A phenylalanine on one of the target's strands sits at the heart of this binding site, offering an aromatic ring for a binder to gather around. The target is Ala-tRNA(Pro) hydrolase from Celerinatantimonas, possibly just one domain of it, and the binder is an 82-residue minibinder. All structures and binding outcomes here are computational estimates, and none has been measured.

Target sequence: MNQYDPFLEKRQCIAGALATLNISYQCYQHPPLANCHQADELSLVREGTRIKTLFLQDNPGKRHFLLVVPGHIHVDLKQLAKNNLTKRLGFASARRLHKYLNLTPGSVSPLGVIFDKDQKVELWIEQNLWQDAKALQCHPGDNRQTWVIDKNDLERFFHWSDHEFKLVSLNE

Starting binder: MSLEEIIVKAVIKLFEDLGMSAENAKKLADDFVNNEVEYSAFLAELEYAKEMANDDDPEELVEIQLSAFFIDYFEELLERYS

Backbone model:
């Protein structure tokens, strides 16, 4: 590979997994997006539900969580820990994000679970998001692209990667 | 109290709790906030945490994120500042 696209190998790995499962997606190209507000303001992706994906750890750094929520939801990490009987939650470092999920800040995505070969990361999805969505807007390890993927196909993808997800509530 | 003062206080507390002497924890904290590369990396991670999901007390948020920032370096730093 002679091209200097640092995200190409990641995208190809994810696309390969999706192809193995016969999963279709719509791909949108855009400038790098730092947050959901920036994406919404530009109206760059018109299909699927906008999500926010947080890579969290408990205070001892022994458990790691990939939390998927609607893009505009404000998450109270103390309440989340209380509701799920975990120790205090915080964001894991960029070093650990890369180690466990092969991702960088700004490109965190549920699609990164394919890189967690040892199932060290627990996948949590907000219950109303999962109930109401038809498709999710996911970054393929690259915040210059958004892949819109059907919810039922995503569920197959998660299970294929040996990640059984948990539905969580952000409210009391 | 300034953000830097909050961070210095929190670093000192973190490493004292891990068994470092007060003198050495203070030196580590001073070295950290004067290390432009490491300190700016932490500040960027702190700002990201505030943007993504925060209702936390600033002091508590700094404590949580400092622990996460340093967790893979505890043994190395305890040895270096012994």
């Amino acid at each position: 590979m002679n091209q200097y696209d640092p995200f190409l190998e990641k995208r190809q790995c994810i696309a390969g997994a999706l192809a193995t499962l016969n999963i279709s997606y719509q791909c949108y190209q855009h400038p790098p997006l730092a947050n959901c507000h920036q994406a919404d303001e530009l109206s760059l992706v018109r299909e699927g539900t906008r999500i926010k994906t947080l890579f969290l750890q408990d205070n001892p750094g022994k458990r790691h969580f990939l939390l998927v929520v609607p893009g505009h939801i404000h998450v109270d990490l103390k309440q989340l820990a209380k509701n799920n009987l975990t120790k205090r939650l915080g964001f894991a470092s960029a070093r650990r994000l890369h180690k466990y999920l092969n991702l960088t800040p700004g490109s965190v995505s549920p699609l990164g679970v394919i890189f967690d070969k040892d199932q060290k990361v627990e996948l949590w999805i907000e219950q109303n998001l999962w109930q109401d969505a038809k498709a999710l807007q996911c970054h393929p390890g690259d915040n210059r692209q958004t892949w819109v993927i059907d919810k039922n196909d995503l569920e197959r993808f998660f299970h294929w990667s040996d990640h059984e997800f948990k539905l969580v509530s952000l409210n009391e | 109290m300034s953000l830097e003062e909050i961070i210095v206080k929190a670093v000192i507390k973190l490493f004292e709790d891990l068994g470092m002497s007060a003198e050495n924890a203070k030196k580590l904290a001073d070295d950290f906030v004067n290390n432009e590369v490491e300190y700016s990396a932490f500040l960027a991670e702190l700002e990201y945490a505030k943007e993504m999901a925060n209702d936390d007390d600033p002091e508590e948020l700094v404590e949580i994120q400092l622990s996460a920032f340093f967790i893979d370096y505890f043994e190395e730093l305890l040895e270096r500042y012994s």

That phenylalanine is the target's Phe91. In the starting design, the binder's Tyr48, Ala49, Met52, Ala53 and Gln65 surround it. Farther out, the binder's Asp56, Glu60 and Asp72 form salt bridges with a positive rim made of the target's Lys78, Arg88, Arg95 and Arg96. This design is the first lead, and each variant is built on, and compared with, the current lead.

## Variant 1: positions 53, 67 and 71

The swaps are alanine 53 to threonine, serine 67 to glutamine and isoleucine 71 to phenylalanine. The computed effect on binding is strongly negative, and they are dropped. In the lead, loop residue Ala53 nestles against the target's Leu77 and Phe91, while on helix 4 Ser67 grazes the target's Asn59 and Ile71 leans on its Arg96. All the replacements are larger, so crowding is possible, but the variant has no reliable predicted placement to examine.

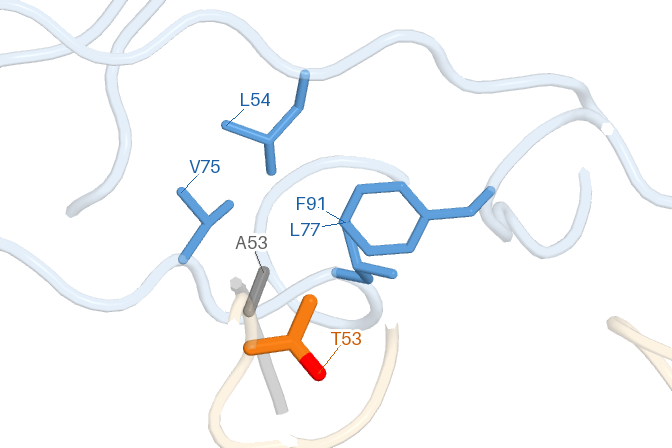
Alanine 53 to threonine near the target's Leu77 and Phe91, with the old side chain gray, the new one orange and target residues blue. Here and below, any dashes link polar atoms that lie close in one sampled model; only those that persist from model to model count as bonds in the text.

## Variant 2: positions 52, 54 and 73

This variant changes methionine 52 to asparagine, asparagine 54 to isoleucine and tyrosine 73 to aspartate. By the model's reckoning it is a stronger binder, and it becomes the current lead.

On helix 3, Met52 reached the target's Lys52 with a backbone hydrogen bond. Asn52 also bonds to that lysine, keeps contact with the target's Leu54 and Phe91, and adds backbone pairing with its Val75. In the following loop, Ile54 turns a faint contact into packing along the target's His74, Val75 and Asp76, and also pairs with the Val75 backbone. Asp73 forms a salt bridge with the target's Arg95, which tyrosine only brushed. Each change is chemically sensible, but the credit cannot be divided.

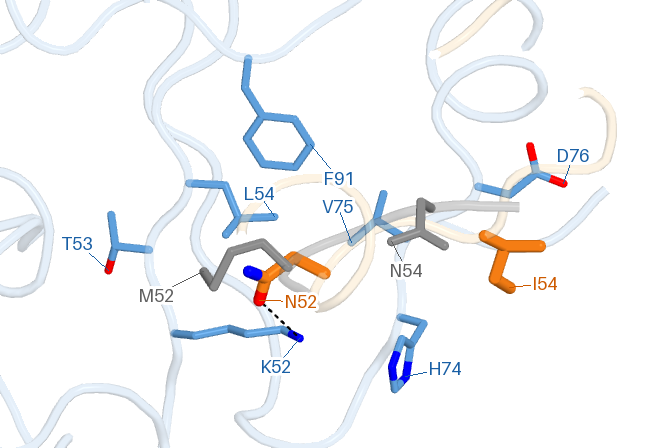
Methionine 52 to asparagine and asparagine 54 to isoleucine, with the target's Lys52, His74, Val75, Asp76 and Phe91.

## Variant 3: positions 48, 50 and 51

Changing tyrosine 48 to methionine, lysine 50 to leucine and glutamate 51 to proline, all on helix 3, seems in the prediction to hurt binding badly. The lead stays. Residue 48 leaves the target's Phe91 for its Pro105, and Leu50 loses a faint contact with the target's His74. Pro51 keeps the backbone bond to that histidine, although proline tends to distort helices. New contacts appear elsewhere, but the binder's Ile54 lets go of the target's Asp76. Lost aromatic packing and helix strain are both plausible causes.

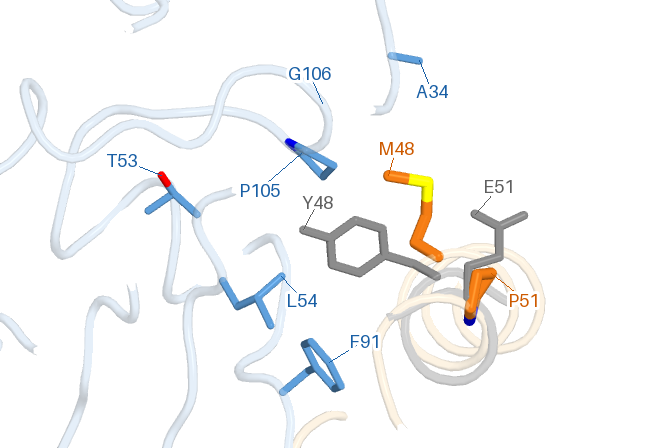
Tyrosine 48 to methionine and glutamate 51 to proline, with the target's Phe91 and Pro105.

## Variant 4: positions 45, 52 and 68

For glutamate 45 to histidine, asparagine 52 to isoleucine and alanine 68 to serine, the computed result is far below the current lead. On helix 3, residue 45 trades a hydrogen bond to the backbone of the target's Ala94 for contact with its Phe91. On helix 4, Ser68 gains a bond to the Phe91 backbone. Ile52 still fits against the target's Lys52 but no longer bonds to it, and the binder's Ala53 loses Phe91. The added contacts apparently do not repay these losses.

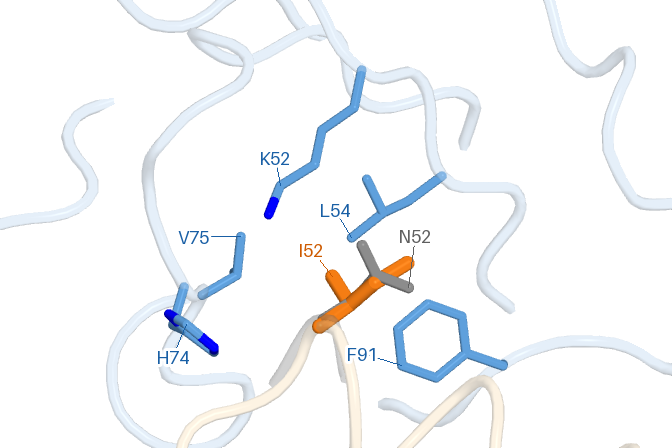
Asparagine 52 to isoleucine among the target's Lys52, Leu54, Val75 and Phe91.

## Variant 5: positions 48, 52 and 71

Here the swaps are tyrosine 48 to arginine, asparagine 52 to serine and isoleucine 71 to alanine. The model rates this a much weaker binder and cannot place it convincingly. The swaps remove the aromatic partner of the target's Phe91, the amide beside its Lys52 and the bulk against its Arg96. Any of these could matter.

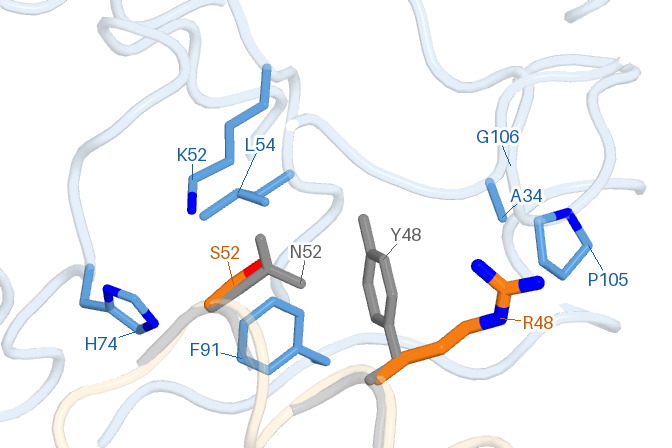
Asparagine 52 to serine and tyrosine 48 to arginine, with the target's Lys52, Leu54 and Phe91.

## Variant 6: positions 45 and 49

Glutamate 45 to asparagine with alanine 49 to leucine appears, by calculation, to harm binding severely. Asn45 gives up the bond to the backbone of the target's Ala94. Leu49, on helix 3, meets the target's Phe91 as alanine did, but the binder's Ala53 loses its contact with the ring. One reading is that leucine props the helix away from a surface that alanine lets it approach closely.

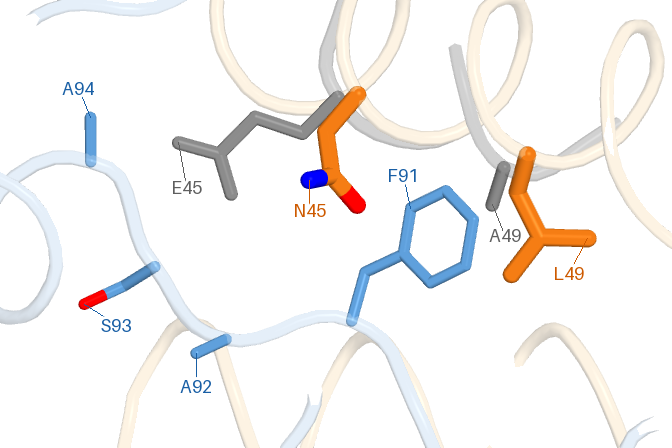
Glutamate 45 to asparagine and alanine 49 to leucine, beside the target's Phe91 and Ala94.

## Variant 7: positions 60 and 67

Glutamate 60 to aspartate and serine 67 to asparagine, both on helix 4, compute as positive for binding, and this variant becomes the current lead. The shorter Asp60 keeps the salt bridges to the target's Lys78 and Arg88. Where serine hardly reached the target's Asn59, Asn67 hydrogen-bonds to both its side chain and its backbone, as an amide that can donate and accept is well suited to do. The binder's Ile71 loses contact with the target's Arg96. The new bonds are the likelier source of the gain, though neither swap is tested alone.

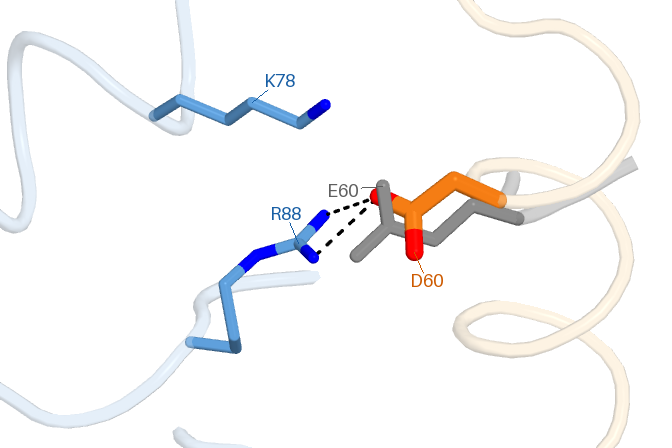
Glutamate 60 to aspartate, with the target's Lys78 and Arg88.

## Variant 8: positions 41 and 51

With alanine 41 to glutamate and glutamate 51 to serine, the variant is predicted to bind far more weakly than the current lead, and it has no dependable docked structure. In the lead, Ala41 on helix 3 makes no lasting target contact, and Glu51 bonds to the target's His74 through its backbone, which serine could also do. The contacts do not explain this result.

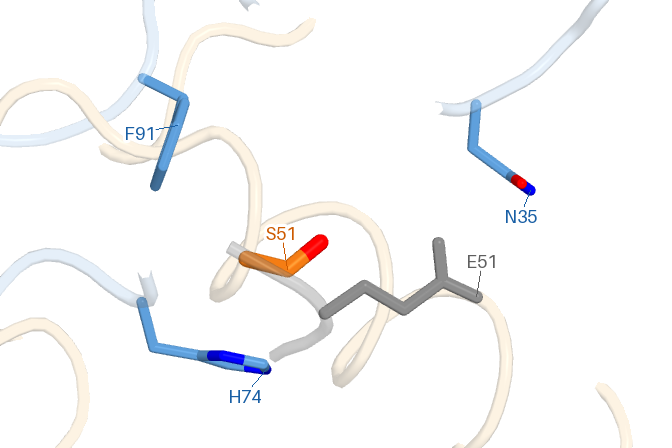
Glutamate 51 to serine near the target's Asn35 and His74, with the variant overlaid on the earlier design's pose.

## Variant 9: positions 51, 53 and 64

Glutamate 51 to serine, now with alanine 53 to valine and isoleucine 64 to valine, seems to make little difference to predicted binding, so the lead stays. Ser51 keeps the backbone bond to the target's His74, Val53 still rests against its Leu77 and Phe91, and Val64 on helix 4 still lies against its Arg88. Modest changes in nonpolar size look acceptable here. Since Ser51 is tolerated, suspicion for variant 8 shifts toward Glu41.

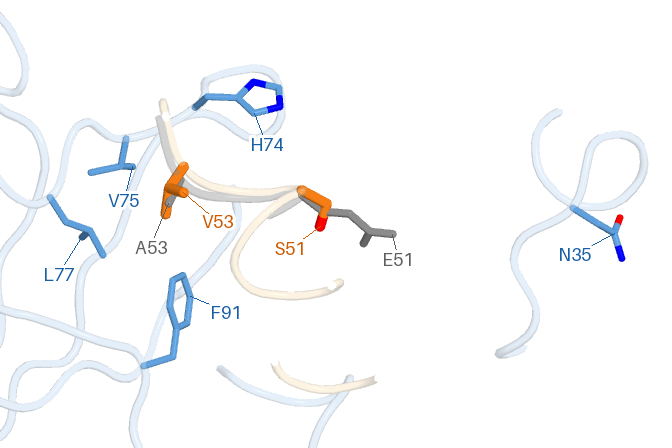
Alanine 53 to valine and glutamate 51 to serine, with the target's His74, Leu77 and Phe91.

## Variant 10: positions 45, 52 and 54

Glutamate 45 to aspartate, asparagine 52 to serine and isoleucine 54 to leucine give a sharply negative computed outcome. Residue 45 stays marginal to the interface. Ser52 loses both its bond to and its packing with the target's Lys52, probably because it is too short. Leu54 keeps the target's Asp76 but no longer lies along its His74 and Val75. The backbone pairing with Val75 survives, which suggests it is not enough without well-fitted side chains.

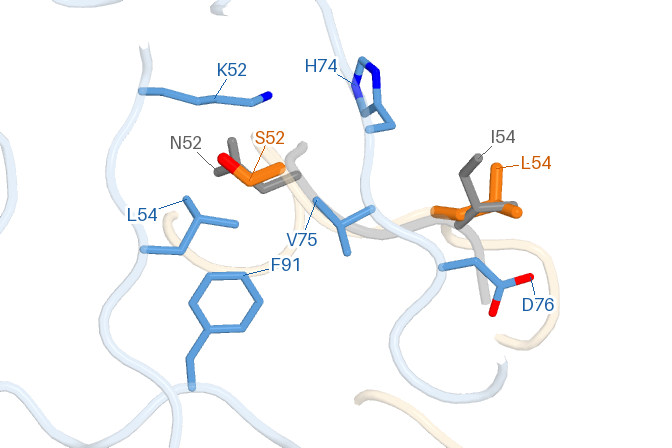
Asparagine 52 to serine and isoleucine 54 to leucine, with the target's Lys52, His74, Val75 and Asp76.

## Variant 11: positions 8 and 30

The swaps valine 8 to lysine and aspartate 30 to asparagine leave a binder the model considers about as good as the current lead, and they are not kept. These positions, on helices 1 and 2, make no steady contact with the target before or after. The binder's Glu45 regains its bond to the backbone of the target's Ala94, with no evident benefit.

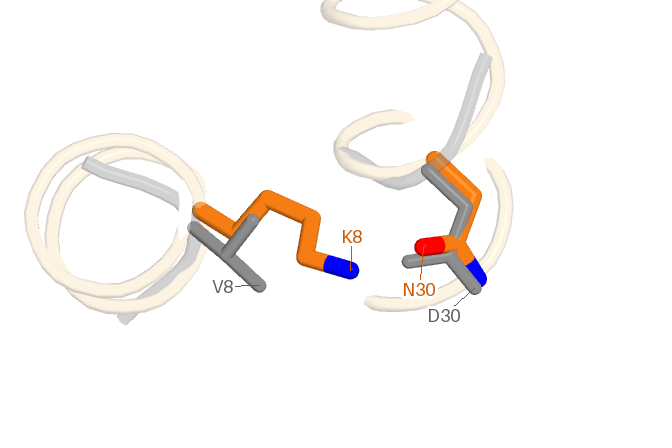
Valine 8 to lysine and aspartate 30 to asparagine, with no target residue close enough to draw.

## Variant 12: positions 50, 57 and 68

Changing lysine 50 to tyrosine, aspartate 57 to serine and alanine 68 to leucine is expected to hurt binding. Tyr50 and the loop residue Ser57 remain on the fringe of the site. Leu68 builds a slight contact into packing with the target's Gln57, Asn59 and Gly90. Meanwhile the binder's Asp60 exchanges its salt bridge with the target's Arg88 for a backbone hydrogen bond. The bulkier leucine may shift helix 4, so more contact need not mean a better fit.

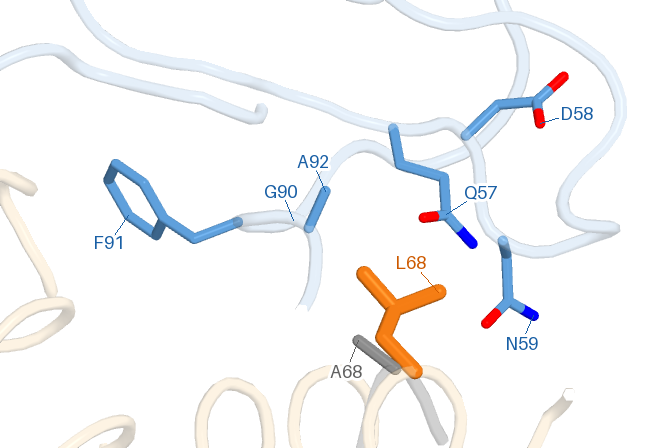
Alanine 68 to leucine beside the target's Gln57, Asn59 and Gly90.

## Variant 13: positions 45, 51 and 60

Glutamate 45 to alanine, glutamate 51 to methionine and aspartate 60 to glutamine compute as flat for binding, and the lead is unchanged. Ala45 drops out of contact, and Met51 preserves the backbone bond to the target's His74. Gln60 cannot form salt bridges, but it hydrogen-bonds to the target's Lys78 and lies against its Arg88. The binder's Asp56 picks up a salt bridge with Lys78, which may make up for the missing charge.

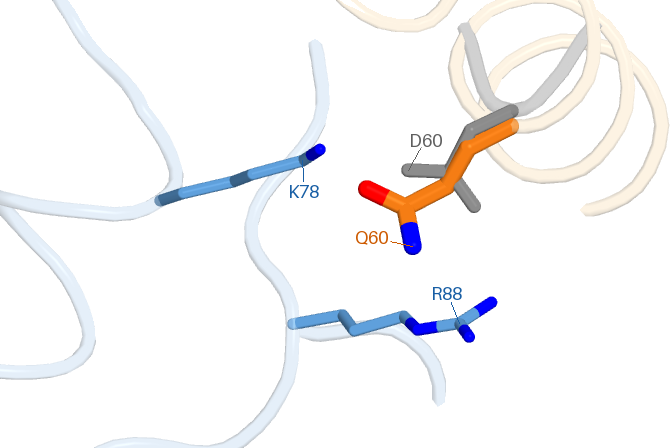
Aspartate 60 to glutamine, with the target's Lys78 and Arg88.

## Variant 14: positions 67 and 73

The model judges asparagine 67 to serine with aspartate 73 to glutamate a weaker binder than the current lead. Ser67 bonds to the target's Asn59 but misses its backbone. Glu73 keeps the negative charge yet loses the salt bridge with the target's Arg95, and the binder's Ile71 returning to the target's Arg96 does not make up the difference. Side-chain length may matter as much as polarity at these positions.

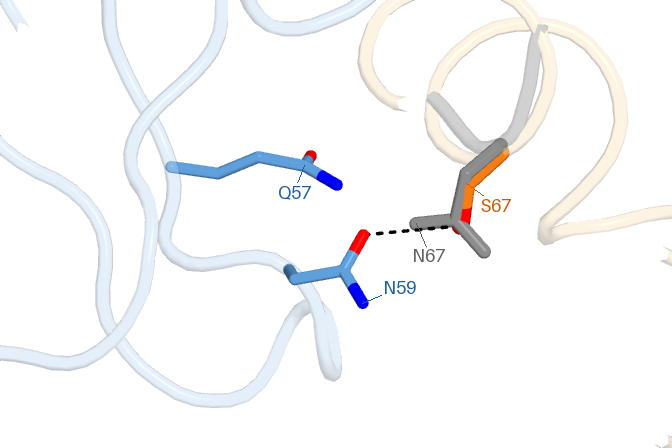
Asparagine 67 to serine near the target's Gln57 and Asn59.

## Variant 15: positions 45, 50 and 52

Glutamate 45 to aspartate, lysine 50 to proline and asparagine 52 to glutamine seem very damaging to modelled binding, and no trustworthy complex emerges. Positions 45 and 50 only skim the target in the lead, but proline could disrupt helix 3 just before its main contacts. Glutamine keeps the amide at 52 while extending it, perhaps too far to suit the target's Lys52.

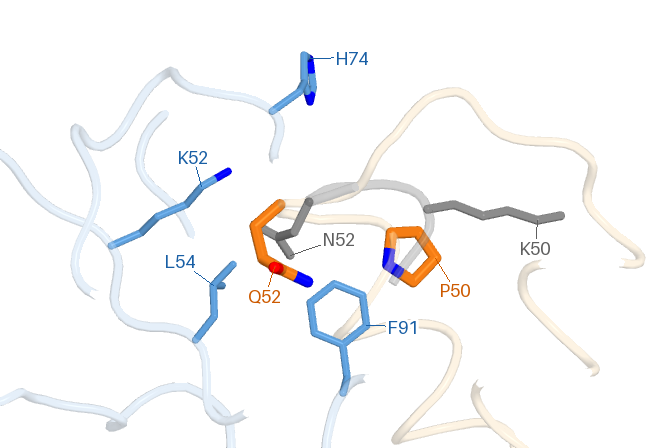
Asparagine 52 to glutamine and lysine 50 to proline, with the target's Lys52, His74 and Phe91.

## Variant 16: positions 52, 53 and 68

For asparagine 52 to tryptophan, alanine 53 to methionine and alanine 68 to serine, the computed outcome is strongly negative. Trp52 keeps the same target neighbors but loses the hydrogen bond to the target's Lys52. Met53 still touches the target's Leu77 and Phe91, and Ser68 again bonds to the Phe91 backbone. The missing lysine bond echoes variants 4 and 10, and the added bulk may also crowd the site.

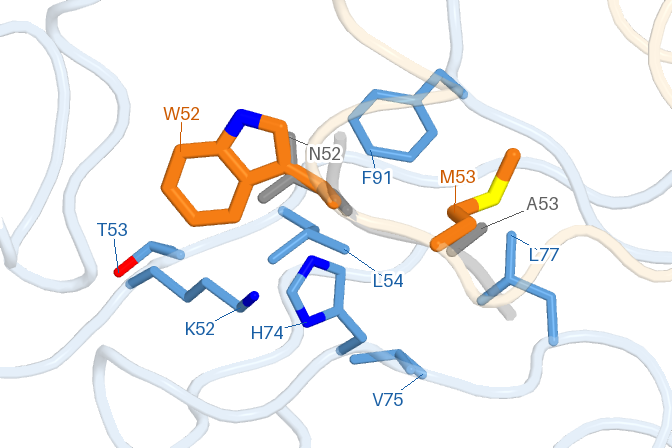
Asparagine 52 to tryptophan and alanine 53 to methionine, with the target's Lys52, Leu77 and Phe91.

## Variant 17: positions 51, 52 and 60

With glutamate 51 to glutamine, asparagine 52 to serine and aspartate 60 to glutamine, the model predicts a far weaker binder and finds no credible placement. Position 51, which meets the target's His74 through its backbone, has already accepted serine and methionine. Gln60 was tolerated beside the target's Lys78 and Arg88 in variant 13. That leaves Ser52, and the likely loss of its bond to the target's Lys52, as the main suspect.

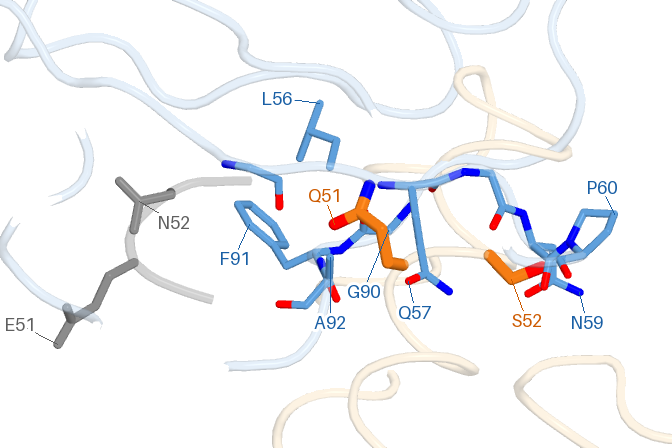
Asparagine 52 to serine and glutamate 51 to glutamine, overlaid on the earlier design's pose, with the target's Gln57, Asn59 and Phe91.

## What this target wants from a binder

The best design is variant 7, which carries Asn52, Ile54 and Asp73 from variant 2 along with Asp60 and Asn67. It is predicted to bind far better than the start, and its interface is modelled with confidence.

Final binder: MSLEEIIVKAVIKLFEDLGMSAENAKKLADDFVNNEVEYSAFLAELEYAKENAIDDDPEDLVEIQLNAFFIDDFEELLERYS

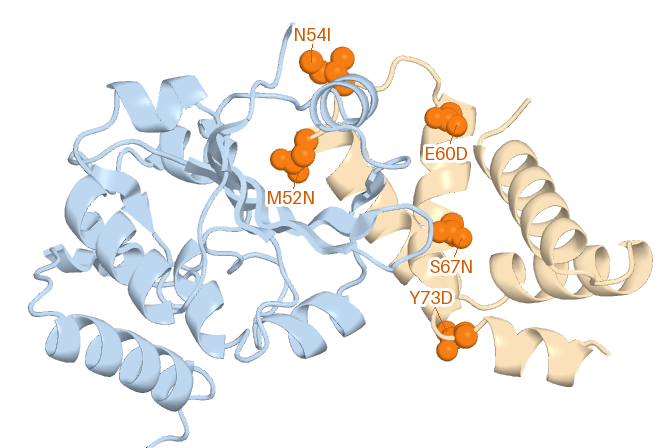
The final complex, with the target pale blue, the binder pale orange and the side chains that differ from the start as orange spheres.

The predictions favor a close fit around the target's Phe91, built from the binder's Tyr48, Gln65 and small nonpolar residues at 49 and 53, where valine is also tolerated at 53. They favor asparagine at 52, bonding to the target's Lys52. Every variant that replaces it fares far worse, although always in company with other swaps. Next to it, Ile54 covers the target's His74 to Asp76, and the backbones of both residues pair with its Val75.

Around the rim, the predictions favor short polar and acidic side chains. The binder's Asn67 meets the target's Asn59, Asp55 and Asp60 serve its Arg88 and Lys78, and Asp72 and Asp73 pair with its Arg96 and Arg95. Binder positions 45, 51, 60 and 64 allow some latitude.

The changes to avoid, as far as these combined swaps can show, are replacing Asn52 or Tyr48, putting proline in helix 3, adding large side chains at 49, 53 or 68, lengthening Asp73 and shortening Asn67.